Editing a minibinder against a DUF4296 protein

A histidine sits among the greasy side chains of a largely helical site on our target, a DUF4296 domain-containing protein from a Flammeovirgaceae bacterium. Its partner here is a 90-residue minibinder.

Target sequence: MRRSFYFIICIIMGCNSSSQPPETLLKEVVMSNILLDVHLLESKINTLGRKGDTSFQIYDHFEKLILEKHGVDSLVYTQSLAYYMEHPSLIENIYTIIIDSLVLRESTIRNN

Starting binder: QKPPFWLSDLLRSAVEKFSGDSPQAAGIWYRLDILERLARLIVKLSDPEDDEEFQEIKFYAKAVEAAEDGDDDGDDEDEFFEILEEKIKE

Here is the predicted structure of the unmutated complex.
């Protein structure tokens, strides 16, 4: 009885952590716009050559500024990201949108 | 302190966990490779000296590093304001 009870609790907690969409799920386009900016941030930090705790502090600071720019609550962003990361077809759609945006941006920079 | 919460690393871990060796995983890996190459190219084309966001990142990084090197005897708040004043002069 008690062994079965603990086993059931562990299964339920493990299965329900991110299996359902959050109540306020960011739309794929909105998520794509945020993740585009975050990927560019990562590339800039990498170009700067910082490592370790310094790079994480920079990432945390500017990620918050990115969320503020998009008017998105940090908890809503985190919950939405966790949901999308568990759903490969949704990830694929989001990253197709991001790539299309980056191609356009590269073309714009190159022609200016 | 958290392990790298770099979006690219998190995505890679998620693809391994939820897609495994499927054809869908291959498609996502392909897109990630393209994305990383495009992001690097865009940063190169934008010239870091003319990129306002990059200069803000550089400025903030110097402030963080100065705070770490400034293991002084005083309050952290006072140290922070001192570092900020030095940054303003630059």
């Amino acid at each position: 009885m008690r062994r079965s009870f603990y086993f059931i609790i562990c299964i339920i907690m493990g299965c329900n952590s991110s299996s359902q969409p959050p109540e306020t799920l960011l739309k794929e386009v909105v998520m794509s716009n945020i993740l585009l900016d975050v990927h560019l941030l990562e590339s800039k930090i990498n170009t700067l050559g910082r490592k370790g705790d310094t790079s994480f502090q920079i990432y945390d600071h500017f990620e918050k500024l990115i969320l503020e720019k998009h008017g998105v609550d940090s908890l809503v962003y985190t919950q939405s990201l966790a949901y999308y990361m568990e759903h490969p077809s949704l990830i694929e759609n989001i990253y197709t949108i991001i790539i299309d945006s980056l191609v356009l941006r590269e073309s714009t920079i190159r022609n200016n | 302190q958290k392990p790298p919460f770099w979006l690219s690393d998190l995505l890679r871990s998620a693809v391994e966990k939820f897609s495994g060796d499927s054809p869908q995983a291959a498609g996502i890996w392909y897109r990630l490779d393209i994305l990383e190459r495009l992001a690097r190219l865009i940063v190169k084309l934008s010239d870091p000296e003319d990129d306002e966001e990059f200069q803000e990142i550089k400025f903030y990084a110097k402030a963080v590093e100065a705070a770490e090197d400034g293991d002084d005897d005083g309050d952290d708040e006072d140290e922070f304001f001192e570092i900020l004043e030095e940054k303003i002069k630059e």

Every structure and effect on binding below is a prediction model's presumably reasonable guess, and none is measured. Each step edits the running best, initially the starting binder, and edits carry forward only when they improve on it. Residues belong to the binder unless marked as the target's.

Problem 1. What does L11V/Q24A/L35V do in helices 1 and 2?

Solution. Predicted affinity falls sharply. L11 rested on target M85, I91 and Y95, and L35 on target H39, Y95 and I98. Neither valine holds a steady contact, and the binder shifts, though A24 still meets target P88. Shortening both leucines together may loosen the hydrophobic center.

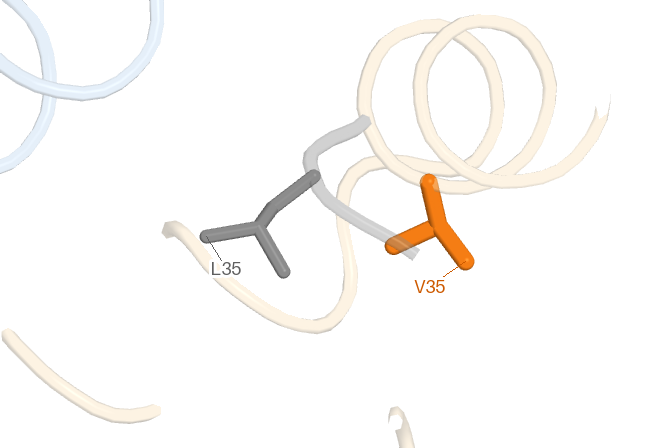
L35V, with the old binder overlaid on the new pose: old side chain gray, new orange, and target residues, blue in other close-ups, too distant to draw. Each close-up shows one of several predicted models, with close polar atoms joined by dashes; some don't hold up in repeat predictions, and the text doesn't count them.

Problem 2. How does I28R/S46A fare?

Solution. The modelled interface deteriorates. In helix 2, I28 lay against target P88, I91 and E92, whereas arginine only grazes that glutamate. The binder shifts, and loop residue A46 meets target K44. A charged side chain probably suits the isoleucine's largely nonpolar niche poorly.

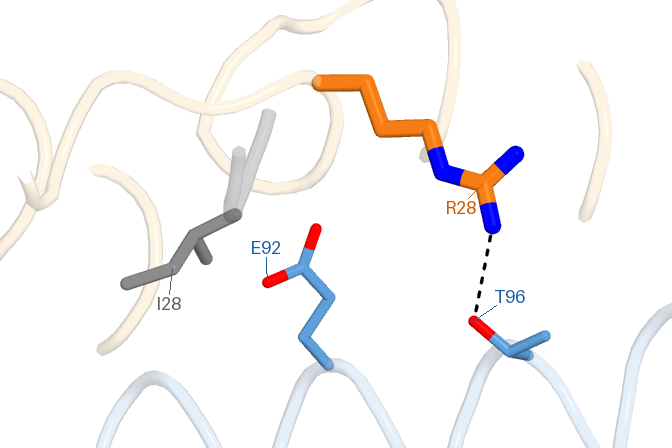
I28R near target E92 and T96, with the old binder overlaid on the new pose.

Problem 3. What follows from D51E/E65N?

Solution. The calculation disfavors it. Loop residue 51 loses its salt bridge to target K44, although D50 takes one up. In helix 3, neutral N65 cannot keep the bridge to target R50. Either loss could contribute.

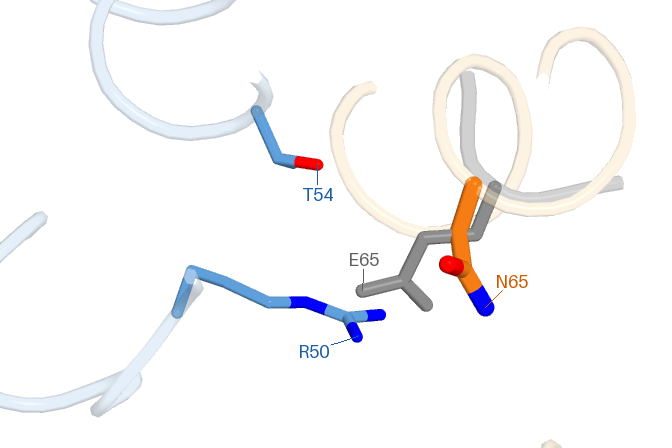
E65N beside target R50 and T54.

Problem 4. What is the effect of F18R/R31N?

Solution. Predicted affinity holds about level. R18 in helix 1 hydrogen-bonds to the backbone of target E86, while N31 in helix 2 gives up a salt bridge to target E92 and a hydrogen bond to target T96. Gain and loss may cancel.

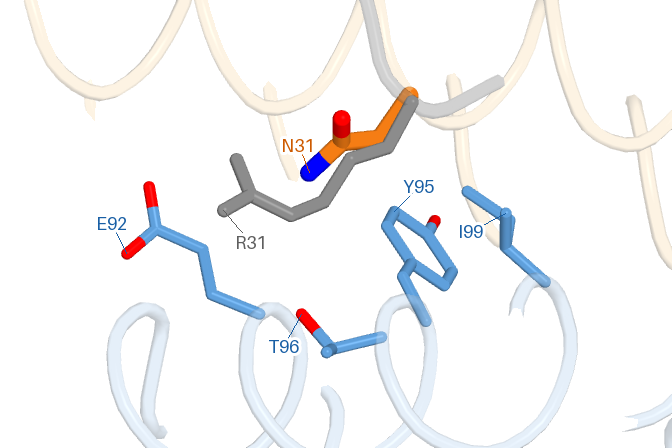
R31N with target E92, Y95, T96 and I99.

Problem 5. How does the design respond to F5D/I57V?

Solution. It is strongly disfavored by the calculation. Loop residue F5 lay on target Y59, and I57 in helix 3 on target L41, K44 and F62. The variant cannot be placed reliably, so its contacts offer no explanation.

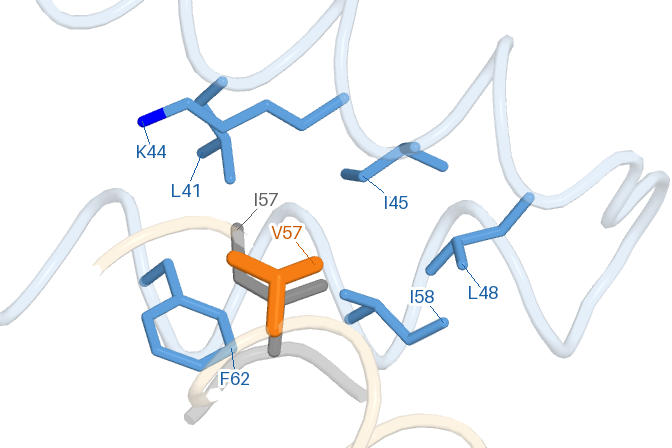
I57V with target L41, K44, I45, L48, I58 and F62.

Problem 6. What about Q24M/F54Y/Y60F?

Solution. The modelled interface is about as good as before. Both aromatic replacements in helix 3 keep their partners, with F60 against target I58, H61 and F62, suggesting that the hydroxyls matter little. M24 adds contact with target S89 and E92 without evident benefit.

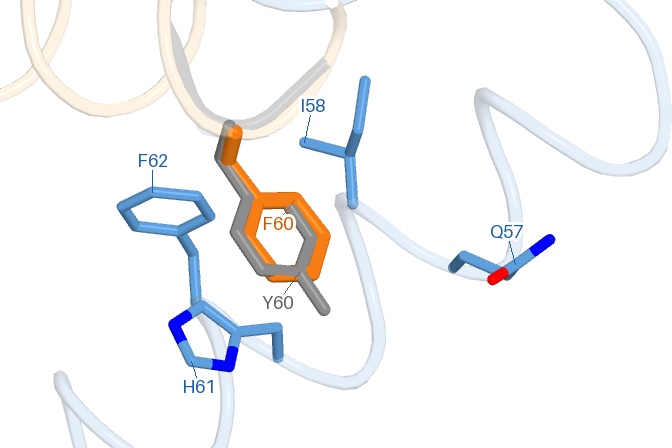
Y60F among target Q57, I58, H61 and F62.

Problem 7. What happens with P4A/L35V?

Solution. Predicted affinity rises, and this becomes the running best. Loop position 4 has no lasting contact either way. V35 keeps target H39, Y95 and I98 and adds target I99 and L102, so compact valine seems to fit this hydrophobic patch. Its different behavior in step 1 suggests that the accompanying edits matter.

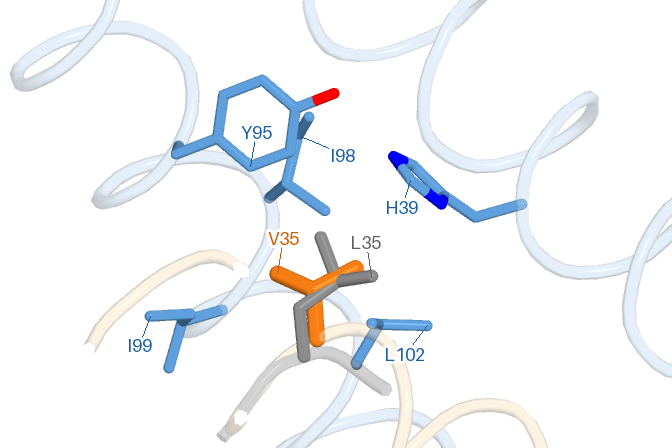
L35V among target H39, Y95, I98, I99 and L102.

Problem 8. How does W6F/V35M/E65D compare?

Solution. The calculation has no clear preference. F6 in helix 1 stays on target F56 and Y59, and D65 preserves the salt bridge to target R50. M35 keeps target H39 and Y95 but lets go of the rest of valine's patch. Each replacement retains its chemical class, which may explain the tolerance.

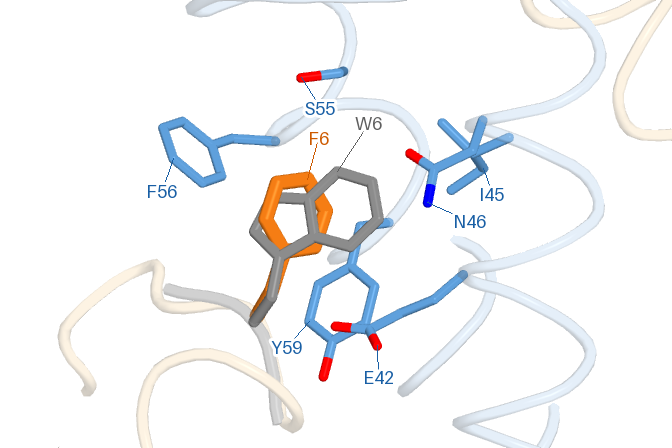
W6F with target E42, I45, N46, S55, F56 and Y59.

Problem 9. What does P3D/L38K/A61F bring?

Solution. The modelled interface deteriorates severely, leaving no trustworthy placement. Loop residue P3 had no stable partner, but L38 in helix 2 touched target L102, and A61 in helix 3 touched target I58. Burying a charge or crowding a small space could be responsible.

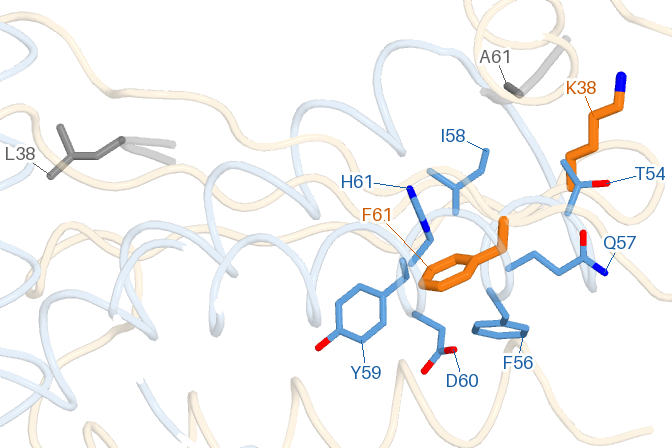
A61F and L38K overlaid on the earlier pose, with target residues including Q57, I58 and H61.

Problem 10. What comes of E56R/K58G/V64L in helix 3?

Solution. Predicted affinity hardly moves. R56 still lies on target F62 despite the reversed charge, and L64 on target Q57. Glycine gives up most contact with target L48, apparently at little cost.

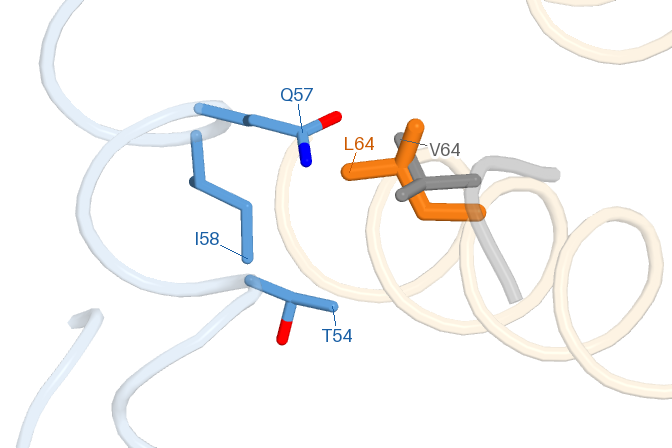
V64L near target T54, Q57 and I58.

Problem 11. How does A4V/R40K/I57T fare?

Solution. Predicted affinity falls. T57 retains target F62 but loses target L41, K44 and L48. V4 stays unengaged, and the K40 backbone in helix 2 hydrogen-bonds to target S43. Threonine's hydroxyl may be unwelcome in its mostly hydrophobic surroundings.

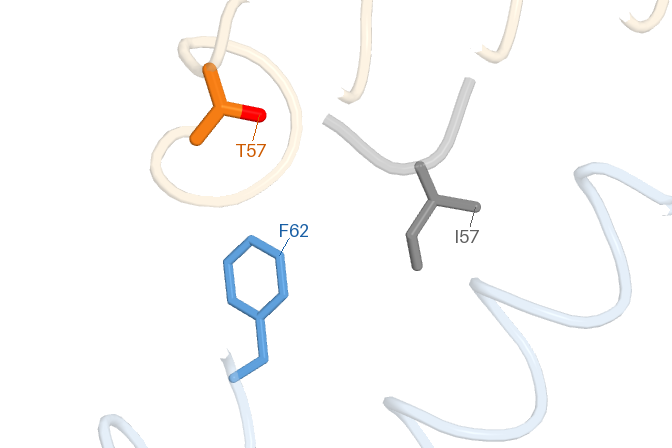
I57T beside target F62, with the old binder overlaid on the new pose.

Problem 12. What is the effect of L7A/L11F/V43T?

Solution. This set is disfavored by the calculation. In helix 1, L7 nestled among target L35, V38, H39 and L81, with backbone hydrogen bonds to target E42 and Y59, and alanine keeps none of this. F11 retains its partners, and T43 in helix 2 gains a hydrogen bond to target S43, making the vacated pocket the likeliest cause.

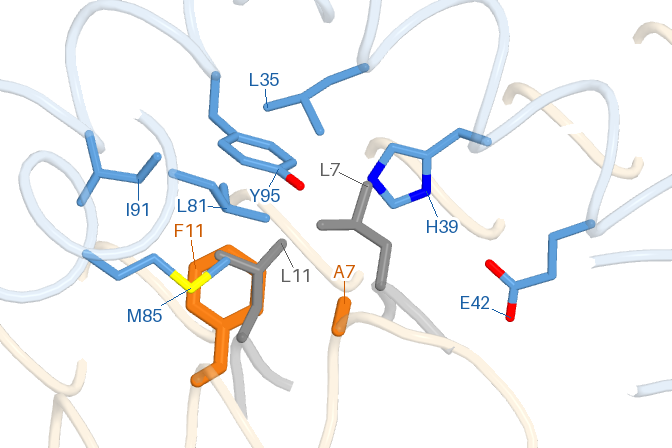
L7A and L11F with target L35, H39, E42, L81, M85, I91 and Y95.

Problem 13. What follows from L11V/V35M/Y60F?

Solution. Little changes in predicted affinity. V11 touches only target Y95, M35 meets target H39, Y95 and L102, and F60 keeps its neighbors. Unlike in step 1, positions 11 and 35 both stay engaged, perhaps helped by the longer methionine.

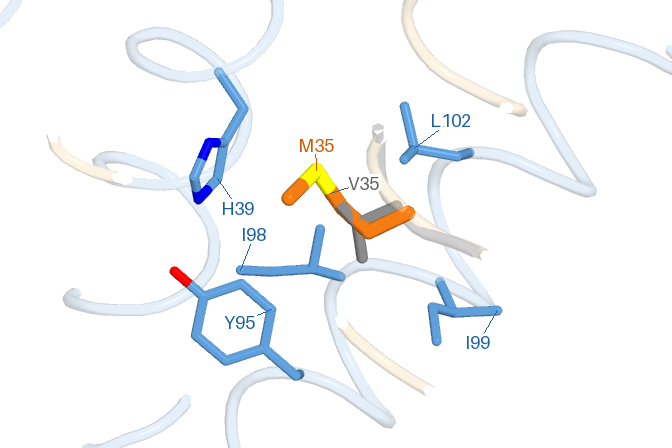
V35M among target H39, Y95, I98, I99 and L102.

Problem 14. What about A4F/R31S/K58F?

Solution. The calculation rates it about even. F4 merely brushes target S55, and F58 stays on target L48. S31 loses the polar links to target E92 and T96, which, as in step 4, seem dispensable.

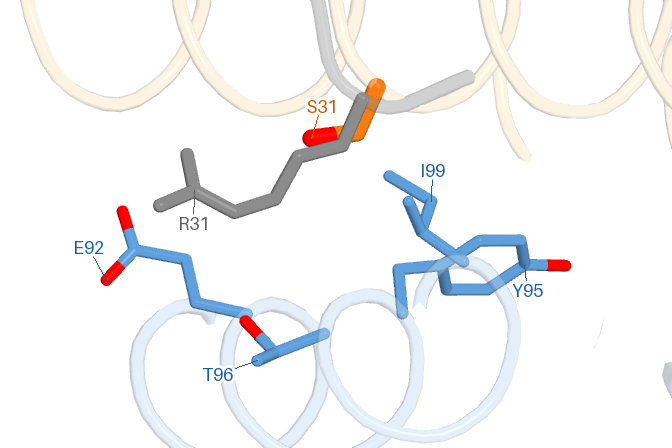
R31S with target E92, Y95, T96 and I99.

Problem 15. How does F5L/S8Y compare?

Solution. The modelled interface neither improves nor deteriorates appreciably. In helix 1, Y8 trades serine's hydrogen bonds to target E42 for packing and a hydrogen bond with target H39. The W6 backbone picks up target E42, possibly compensating, and position 5 remains marginal.

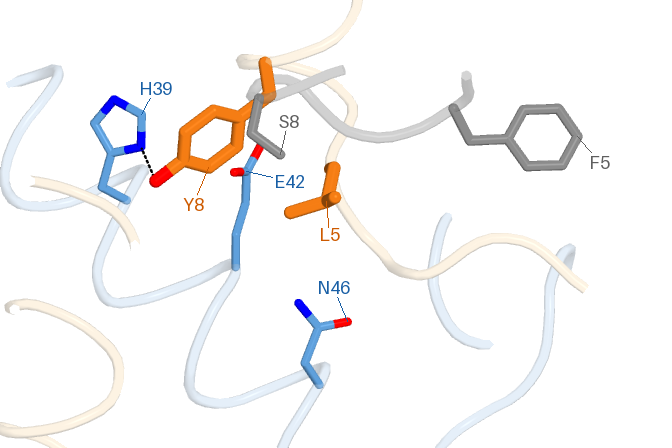
F5L and S8Y near target H39, E42 and N46, with the old binder overlaid on the new pose.

Problem 16. What does P3E/F5N/E56A do?

Solution. Predicted affinity stays much the same. E3 reaches target N46, N5 only skims the surface, and A56 still touches target F62. Neither the ring at 5 nor the charge at 56 appears essential here.

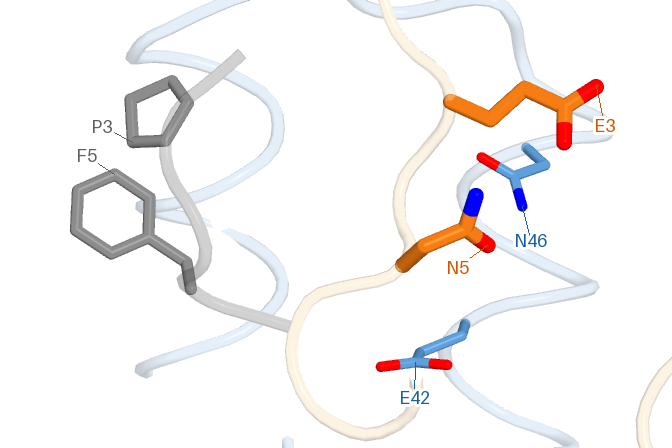
F5N and P3E near target E42 and N46, with the old binder overlaid on the new pose.

Problem 17. What comes of S8L/S46L/I57V?

Solution. The modelled interface improves, giving a new running best. L8 lies against target H39 while the W6 backbone takes over bonding to target E42, and L46 makes only glancing contact. V57 keeps just target F62, as threonine did, but is nonpolar. Leucine covering the histidine ring may help, though no edit is isolated.

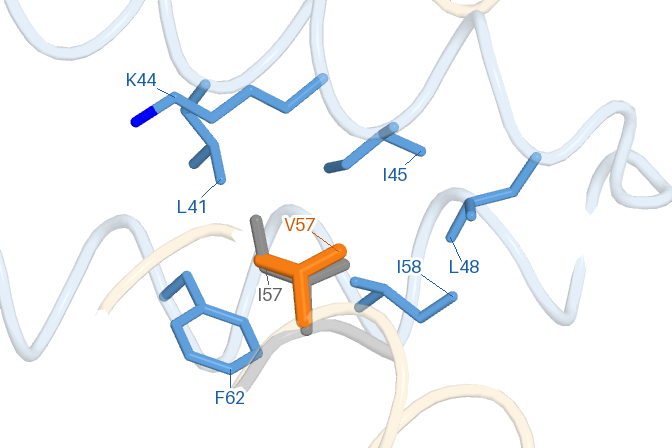
I57V with target L41, K44, I45, L48, I58 and F62.

Problem 18. How does the design respond to P3D/G27R/E68K?

Solution. It is favored by the calculation, and the edits are kept. Where glycine scarcely reached target E92, R27 in helix 2 packs against it and forms a salt bridge, a plausible source of the gain. In the loops, D3 grazes target K51 and S55, and K68 has no steady partner.

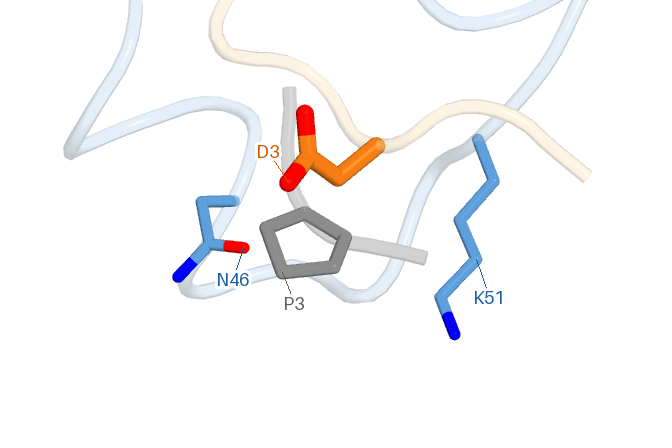
P3D near target N46 and K51.

The best design overall comes from step 18 and carries P4A/L35V, S8L/S46L/I57V and P3D/G27R/E68K. Its predicted affinity is far above that of the start.

Final binder: QKDAFWLLDLLRSAVEKFSGDSPQAARIWYRLDIVERLARLIVKLLDPEDDEEFQEVKFYAKAVEAAKDGDDDGDDEDEFFEILEEKIKE

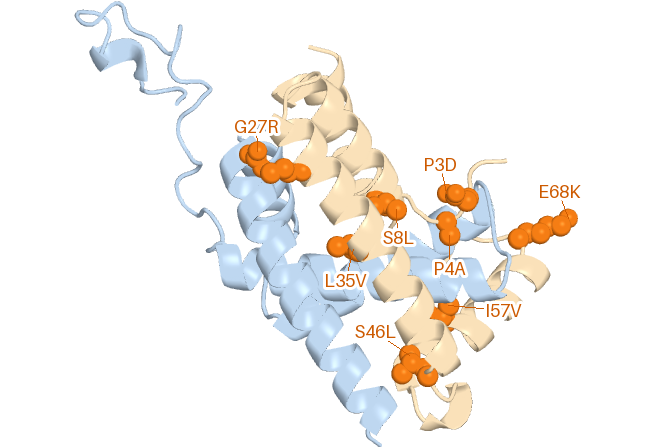
The final complex, with the target pale blue, the binder pale orange and side chains that differ from the start as orange spheres.

The predictions favor a hydrophobic center: L7 against target L35 and V38, L8 on target H39, L11 and I28 around target I91, and V35 and L38 along the patch from target Y95 to L102. Helix 3 appears suited by rings at 54 and 60 and a nonpolar residue at 57. Helix 4 also packs against the target in the final model, but no step tests it.

Around this center, the favored designs pair opposite charges: R27 with target E92, D51 with target K44, and an acid at 65 with target R50. Positions 31, 56 and 58 tolerate varied side chains. Since edits come in groups, the cautions are inferences: avoid alanine at 7, shortening 11 and 35 together, positive charge at 28 or 38, a polar residue at 57, and bulk at 61, and be wary of aspartate at 5.